Target, a BolA family transcriptional regulator from a Planctomycetota bacterium: MENQDIAKIITDAISGASCEVTDLTGTADHWGVKVVWSGFAELPLIQQHKKVMEAVRPYMTDGTNEIHAVQISTFSEND
Starting binder, an antibody Fv (VH, then VL): VH: QVQLQQSGPEDVKPGASVKISCKASGYSISFFYYFWNWVKQSPGKGLEWLAHIYDTDYPNYNPSLKSRATLTVDKSSSTVYLELRSLTSEDSSVYYCAREAQYPVDATIGYWGQGTTVTVSS VL: DIVMTQTPSSLPVSLGDQASISCRSSQSLVDIDGNSYLEWYLQKPGQSPKLLIYKDSNRASGVPDRFSGSGSGTDFTLKISRVEAEDLGIYYCFQDYSIPLTFGAGTKLELK

Predicted starting complex, target first:
């Protein structure tokens, strides 16, 4: 998978979100994701992280096993 | 299938510390990208969520712990630890470790350890 | 903190009865996408708790279809259409919407 694939998975699942993706290890299976979505302002941090995790989980070890690790950061607005 | 094995019972005096271990085994043993929870049950009482941790980062604690607890993860042994400090008789309980459910089930607690009894007596 | 209020505290039944257990949260457990973060657990005597229902109405793997959950943001119900001996124990509702995560006080399903 490539950075754009990860970003698309997340932005398709969270309409109106933007996503910045980093390949943490250079192996294309350990990703850092920064997700910005105004709806996070209404959610506790655990639910913000769970929303992102729900999007990627079909591709993790319990699913297709294309994603081995995701490090999540969530924000309700840029900056 | 994920299996959670907890360390054995602890009999300790007030003011002591305990460190309870929870070892994960099964086909997902190499991945700690789930929330790992600790839950307390006092004798004859209900369940109380204590804390969880995601990977080695993002611990959250119930304020009822009054900053007396630390969660840690040892990825190399697939083991999660709960350290409780400054124990009192109110801490005498069964302590469960529990992992978030496995896809496609999306629940906070899908797998439970067998529980660890901690007895604090003077 | 989100307070989870379960009723009744004890529910005596005969085998084959229908049973209904209520859980009320002090605030909505529904997110902007309509997901409801309410779970039901059963603890049988001498055992660890087990997951029954997640997202208020989805049965976990291996849970019989005589169990059903429903909810409306703050009011949640677990129903058992025909109680069997293996269903006896203490039922807990649980919210995973907001820290600290909280359980209801439990409902003991027991024989008359």
């Amino acid at each position: 998978m490539e950075n754009q694939d990860i970003a698309k998975i997340i932005t398709d699942a969270i309409s109106g979100a933007s996503c910045e993706v980093t390949d943490l290890t250079g192996t294309a299976d350990h990703w850092g994701v920064k997700v910005v979505w105004s709806g996070f302002a209404e959610l506790p941090l655990i639910q913000q992280h769970k929303k992102v995790m729900e999007a990627v989980r079909p591709y993790m070890t319990d699913g297709t096993n294309e994603i081995h690790a995701v490090q999540i950061s969530t924000f309700s607005e840029n900056d | 299938q994920v299996q959670l094995q907890q360390s054995g019972p602890e009999d300790v005096k007030p003011g002591a510390s305990v460190k309870i271990s929870c070892k994960a085994s099964g086909y997902s043993i190499s991945f700690f990208y789930y929330f790992w929870n600790w839950v307390k049950q006092s004798p004859g009482k209900g369940l109380e969520w204590l804390a969880h941790i995601y990977d080695t980062d993002y611990p959250n604690y119930n304020p009822s712990l009054k900053s007396r607890a630390t969660l840690t993860v040892d990825k190399s042994s697939s083991t999660v630890y709960l350290e409780l400090r400054s124990l009192t008789s109110e801490d005498s309980s069964v302590y469960y470790c529990a992992r978030e459910a496995q896809y496609p089930v999306d629940a906070t607690i899908g797998y439970w350890g067998q529980g660890t009894t901690v007895t604090v007596s003077s | 903190d989100i307070v989870m209020t379960q009723t009744p505290s004890s529910l005596p039944v005969s085998l084959g009865d229908q049973a209904s257990i209520s859980c009320r949260s002090s605030q909505s457990l529904v997110d902007i996408d309509g997901n409801s973060y309410l779970e039901w657990y059963l603890q049988k005597p001498g055992q660890s708790p087990k997951l029954l229902i997640y997202k208020d109405s989805n049965r976990a793997s291996g849970v019989p279809d005589r169990f059903s959950g429903s909810g409306s943001g703050t009011d949640f119900t677990l129903k058992i259409s025909r109680v069997e001996a293996e269903d006896l124990g203490i039922y807990y509702c649980f919210q995973d919407y907001s820290i600290p995560l909280t359980f209801g006080a439990g409902t003991k399903l027991e024989l008359k």

Residues were numbered sequentially along each chain. All structures and outcomes here were computed, not measured, so every statement about binding is a prediction.

The site centered on a target helix running from about E42 to R57, with W37 on a neighboring strand, M60 and D62 in a loop, and A69 on another strand. It was a mixed surface: basic K50, K51 and R57, acidic E54 and D62, and nonpolar W37, L43, I46, M53 and M60. In the starting model, VH covered the R57, M60 and D62 end, while VL sat over W37, L43, K51 and Q47.

The first mutant carried VH S30→N + Q102→W. S30, in CDR-H1, had no steady target contact; Q102, in CDR-H3, hydrogen-bonded to target D62 and lay against it. Now, when it came to this pair, binding to the target was predicted to get worse, and the incumbent stayed. Neither new side chain was placed with confidence. A likely factor was the loss of the polar Q102 contact with D62, though the two mutations were not separated.

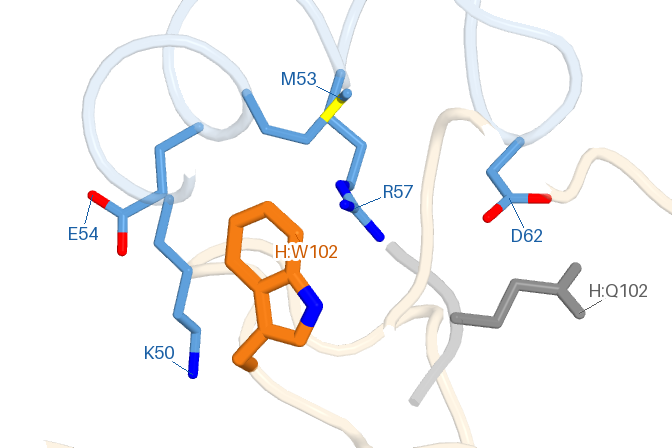
Close-up of VH Q102→W, the mutant laid onto the earlier pose, with target residues K50, M53, E54, R57 and D62; old side chain gray, new one orange, target blue. The close-ups each come from a single predicted structure, whose polar contacts are dashed; the text goes by what most predictions agree on, which may be fewer bonds.

Next came VH F31→Y + VL I99→R. F31 (CDR-H1) had touched nothing steadily; I99 (CDR-L3) rested on target I46. The likely effect of the pair was that binding became neither stronger nor weaker, so the incumbent stayed. Y31 reached target H30 and A69, and R99 still lay along I46. The long arginine probably kept that contact through the nonpolar part of its chain.

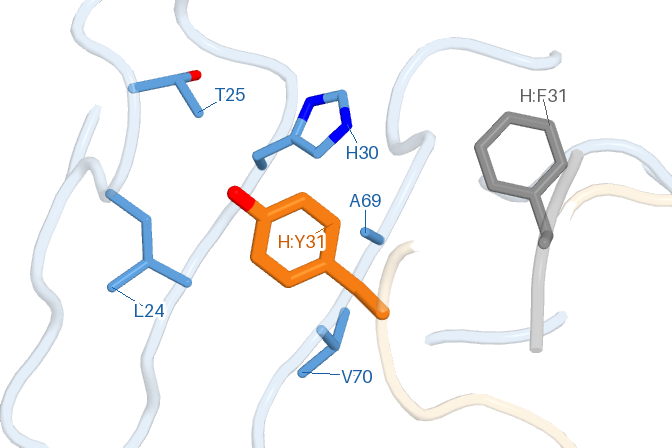
Close-up of VH F31→Y, the old binder laid onto the new pose, with target residues L24, T25, H30, A69 and V70.

Another mutant paired VH Q102→W with A107→D, both in CDR-H3. Q102 still had its D62 contact; A107 had no steady one. With both mutations, the binder's hold on the target was predicted to loosen, and the incumbent stayed. Neither new residue could be placed reliably. D107 put a second acid beside VH D106, already close to target E54, so added repulsion was a plausible cost, but its share could not be told from that of W102.

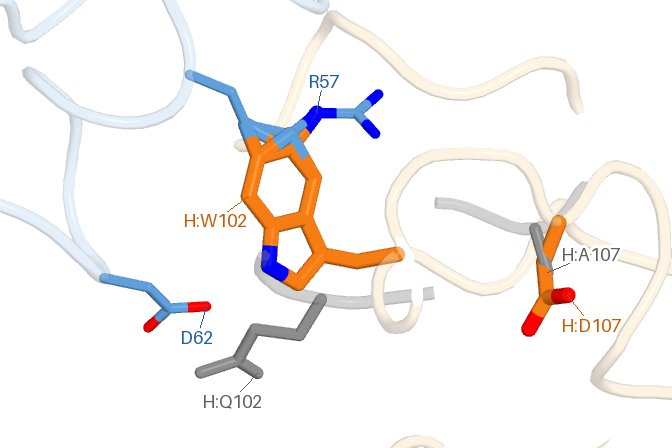
Close-up of VH Q102→W + A107→D with target residues R57 and D62.

The following mutant carried VH S30→N + Y33→Q and VL D33→F. S30 was still idle, VH Y33 (CDR-H1) lay on M60 and A69, and VL D33 (CDR-L1) formed a salt bridge with K51. For the binder carrying all three, association with the target was predicted to be favored over the incumbent, and it became the new one. N30 hydrogen-bonded to T61. Q33 kept M60, lost A69 and gained a hydrogen bond from its backbone to R57. F33 lay against W37 and K51, and VL I32 also reached E42, while VL Y97 lost its hydrogen bond to the E42 backbone. Aromatic contact with W37 may have outweighed the lost salt bridge, but no single mutation could be credited.

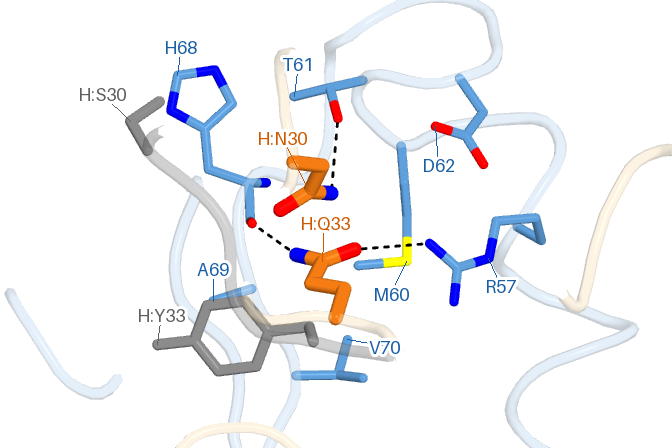
Close-up of VH Y33→Q + S30→N with target residues R57, M60, T61, D62, H68, A69 and V70.

On that background, VH Y54→F + Y103→R was tried. Y54 (CDR-H2) touched M53, and Y103 (CDR-H3) lay on R57 and P58. Binding with the pair was predicted to improve, and both mutations were carried forward. F54 kept M53 and added H49. R103 kept R57 and P58 and added D62, also through a backbone hydrogen bond. VH D106 now paired with R57 instead of sitting near E54, though VL Y37 lost a hydrogen bond to Q47. The positive charge of R103 near acidic D62 probably helped.

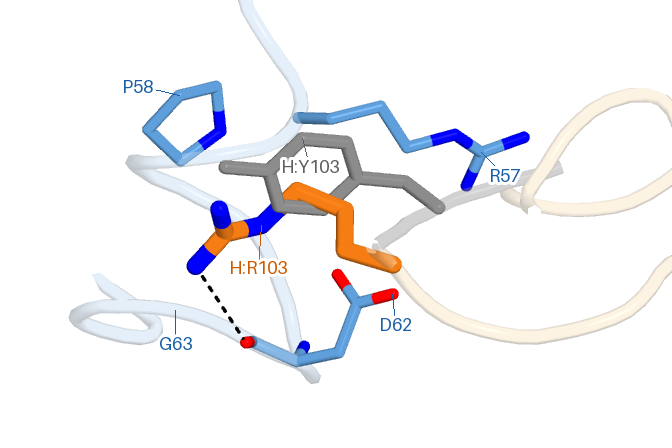
Close-up of VH Y103→R with target residues R57, P58, D62 and G63.

A further mutant combined VH I29→K with Q102→W. I29 (CDR-H1) had no steady contact, and Q102 now only lay against D62. The interaction between the target and this mutant was predicted to benefit, and it became the incumbent. K29 settled on T61 and W102 on R57. N30 gained T61 and a hydrogen bond to the H68 backbone; Q33 regained A69 but lost its hydrogen bonds to T61, and R103 let go of R57. The broad tryptophan probably suited the long R57 side chain. Since Q102→W had lost in two earlier mutants, its value seemed to depend on its surroundings or its partners.

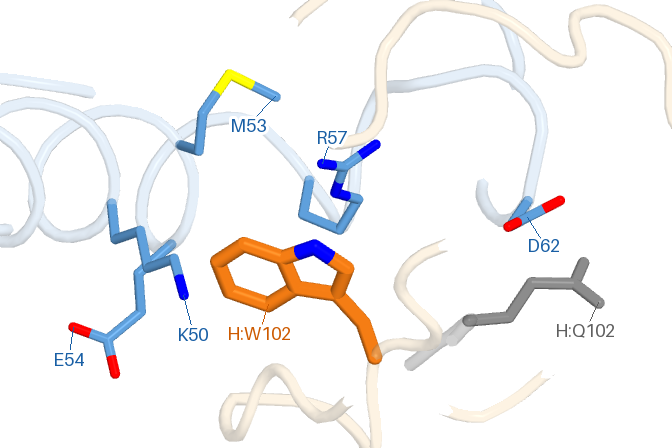
Close-up of VH Q102→W with target residues K50, M53, E54, R57 and D62.

VH N30→Y + Y34→P then altered two CDR-H1 contacts: N30 with T61 and the H68 backbone, and Y34 with R57 and, by hydrogen bond, D62. Now, when it came to this pair, binding was predicted to get far worse, so the incumbent stayed. Neither new residue had a reliable placement. Proline has no hydroxyl to replace the tyrosine's bond to D62, a likely part of the loss, though N30→Y may have contributed.

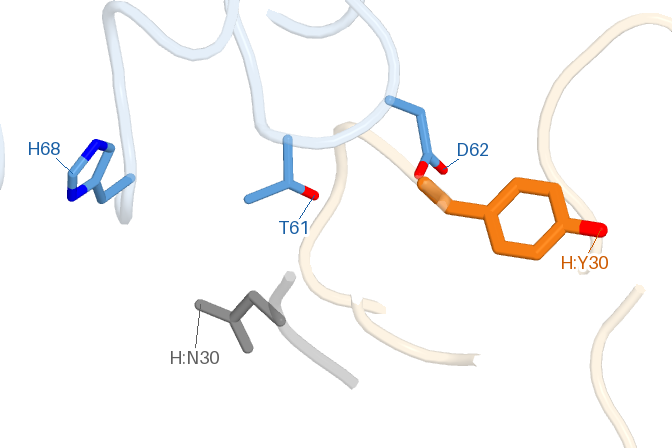
Close-up of VH N30→Y, the mutant laid onto the earlier pose, with target residues T61, D62 and H68.

VH Q33→Y + VL F33→D restored the starting residue at both positions. VH Q33 had touched M60 and A69 and hydrogen-bonded to the V70 backbone, with its own backbone bonded to R57; VL F33 lay on W37, L43 and K51. The likely effect of the pair was that binding became far weaker, and the incumbent stayed. Neither residue was placed with confidence. A charged aspartate is a poor substitute for phenylalanine beside W37 and L43, but the two reversals were not tested apart.

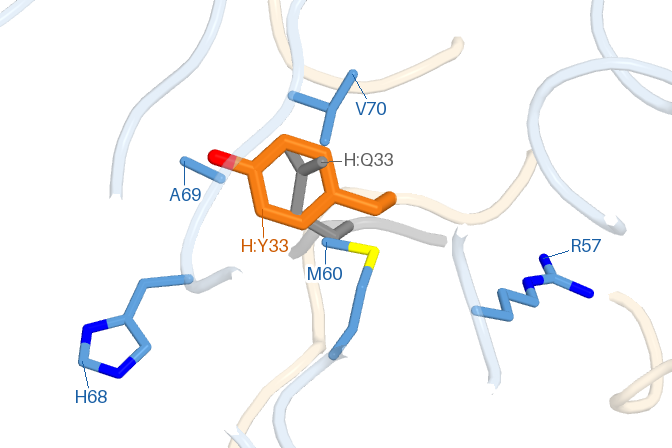
Close-up of VH Q33→Y with target residues R57, M60, H68, A69 and V70.

VH V105→G + D106→G changed two CDR-H3 residues that by then had no steady target contact. With these mutations, the binder's hold on the target was predicted to tighten, and the pair was kept. Neither glycine touched the target steadily, so the contacts did not explain the gain.

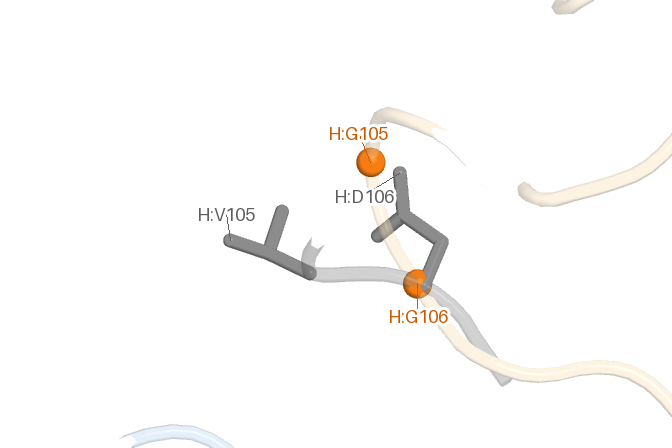
Close-up of VH V105→G + D106→G, the old binder laid onto the new pose, with no target residue close enough to be drawn.

Next, VH N30→S + VL S36→T was tried. N30 still held T61 and the H68 backbone; S36, in CDR-L1, had no steady contact. For the binder carrying both, association was predicted to be on par with the incumbent, which stayed. S30 touched M60 and hydrogen-bonded to T61 and to the backbones of I67 and H68, while T36 remained idle. Serine, also small and polar, probably did much the same work as asparagine.

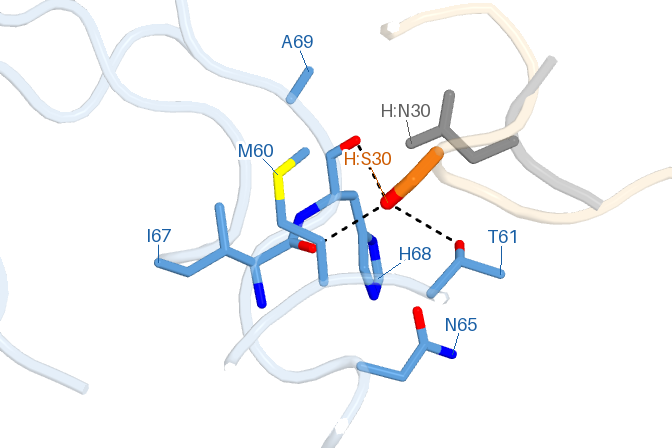
Close-up of VH N30→S with target residues M60, T61, N65, I67, H68 and A69.

VH S28→Q + VL Y37→S followed. S28 (CDR-H1) had no steady contact; Y37 (CDR-L1) touched and hydrogen-bonded to Q47. Binding with the pair was predicted to hold, and the incumbent stayed. Q28 reached T61 and VH W102 gained D62, but S37 had only a marginal contact with Q47, VH E100 lost its salt bridge to K50, and VL D31 lost L43. The small serine was probably too short to cover Q47, a loss perhaps offset on the VH side.

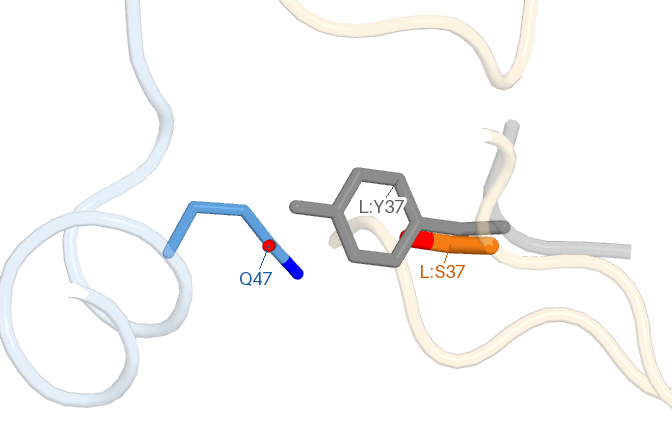
Close-up of VL Y37→S with target residue Q47.

VH K29→F + W102→Q and VL S98→D came together. K29 lay on T61, W102 on M53, E54 and R57, and S98 (CDR-L3) on P44. The interaction between the target and this mutant was predicted to suffer, and the incumbent stayed. F29 had no steady contact, D98 kept P44, and Q102 touched and hydrogen-bonded to R57 only. VH F32 gained A69 and Q71, and the A107 backbone bonded to E54, but Q33 lost A69 and the V70 backbone, and F35 lost H49. The smaller glutamine covered less than tryptophan, a likely part of the cost.

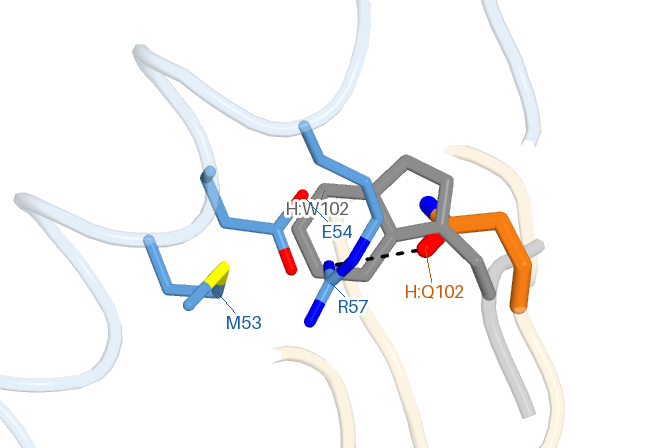
Close-up of VH W102→Q with target residues M53, E54 and R57.

VH W102→E was then joined to VL D31→W. W102 still covered M53, E54 and R57, and D31 (CDR-L1) touched L43. Now, when it came to this pair, binding was predicted to get far worse, and the incumbent stayed. Neither new residue was placed reliably. A glutamate near E54 would bring like charges together, a plausible cost, but the effect of W31 could not be separated.

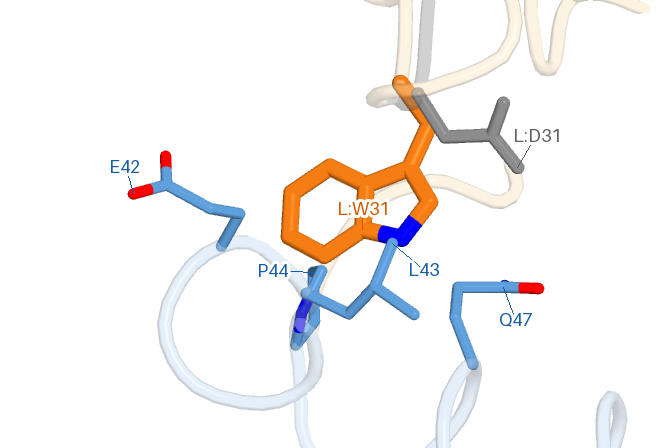
Close-up of VL D31→W, the mutant laid onto the earlier pose, with target residues E42, L43, P44 and Q47.

VH F54→H + VL F33→I changed two aromatic contacts: F54 with H49 and M53, and F33 with W37 and K51. The likely effect was that binding became far weaker, and the incumbent stayed. H54 kept H49 but lost M53; I33 kept W37 but lost K51. VH W102 also lost E54, and VL Y37 its hydrogen bond to Q47. Less aromatic, nonpolar surface over the helix probably contributed.

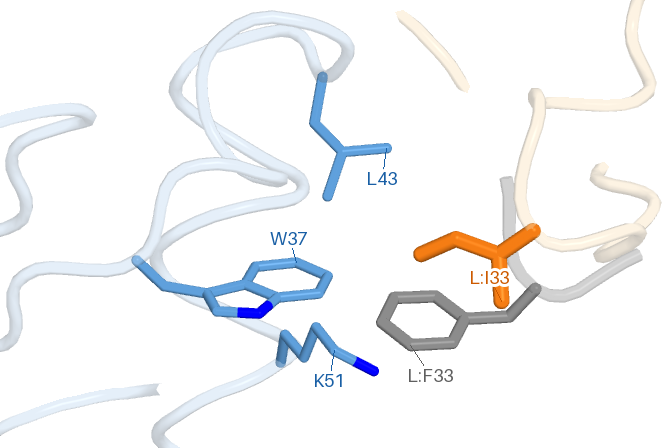
Close-up of VL F33→I with target residues W37, L43 and K51.

VH Y58→I + VL Y37→H was also tried. Y58 (CDR-H2) touched H49, and Y37 touched and hydrogen-bonded to Q47. With this pair, the binder's hold on the target was predicted to tighten, and the mutant became the incumbent. I58 had no steady contact, while H37 kept both interactions with Q47. VH W102 gained a hydrogen bond to E54 and contact with D62; VL D31 lost L43. The polar, aromatic histidine probably suited Q47 as tyrosine had, but the contacts did not show which mutation brought the gain.

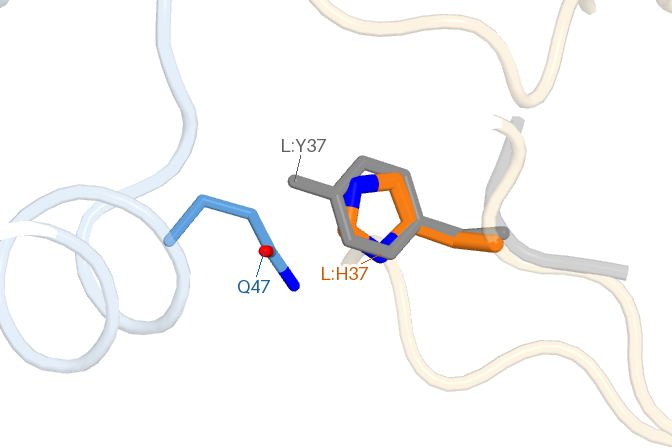
Close-up of VL Y37→H with target residue Q47.

That mutant was the overall best, predicted to bind far better than the starting design. It carried VH I29→K, S30→N, Y33→Q, Y54→F, Y58→I, Q102→W, Y103→R, V105→G and D106→G, with VL D33→F and Y37→H.

Final design (VH, then VL): VH: QVQLQQSGPEDVKPGASVKISCKASGYSKNFFQYFWNWVKQSPGKGLEWLAHIFDTDIPNYNPSLKSRATLTVDKSSSTVYLELRSLTSEDSSVYYCAREAWRPGGATIGYWGQGTTVTVSS VL: DIVMTQTPSSLPVSLGDQASISCRSSQSLVDIFGNSHLEWYLQKPGQSPKLLIYKDSNRASGVPDRFSGSGSGTDFTLKISRVEAEDLGIYYCFQDYSIPLTFGAGTKLELK

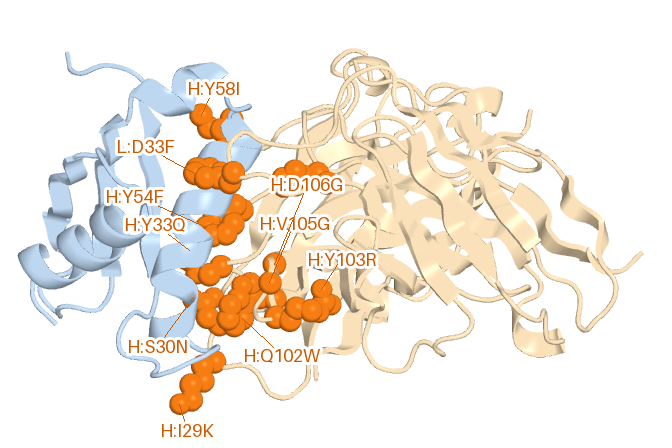
The whole final complex, target pale blue and binder pale orange, with the side chains that differ from the start as orange spheres.

The predictions favored a binder that gripped the helix from both sides. At VL 33, an aromatic side chain was favored against W37 and K51; aspartate and isoleucine both fell in pairs that lost heavily. At VH 54, phenylalanine suited H49 and M53, and histidine appeared in a losing pair. VH 102 favored tryptophan over E54, R57 and D62 once the surroundings had changed, though it had lost on the starting background; glutamine and glutamate later came with losses.

VH 30 wanted a small polar residue, asparagine or serine, near T61 and H68. VH 33 favored glutamine, although always in combination. VH Y34 was best left alone for R57 and D62, with proline the only replacement tried. VL 37 was tolerant, and histidine kept Q47 engaged. VH E100 and VL D96 offered acids to the basic K50, with E100 also reaching R57, but neither was varied. The things to avoid, with the doubt that paired mutations leave, were new acids near E54, a charge in place of the aromatic ring beside W37, and the loss of broad side chains over M53 and R57.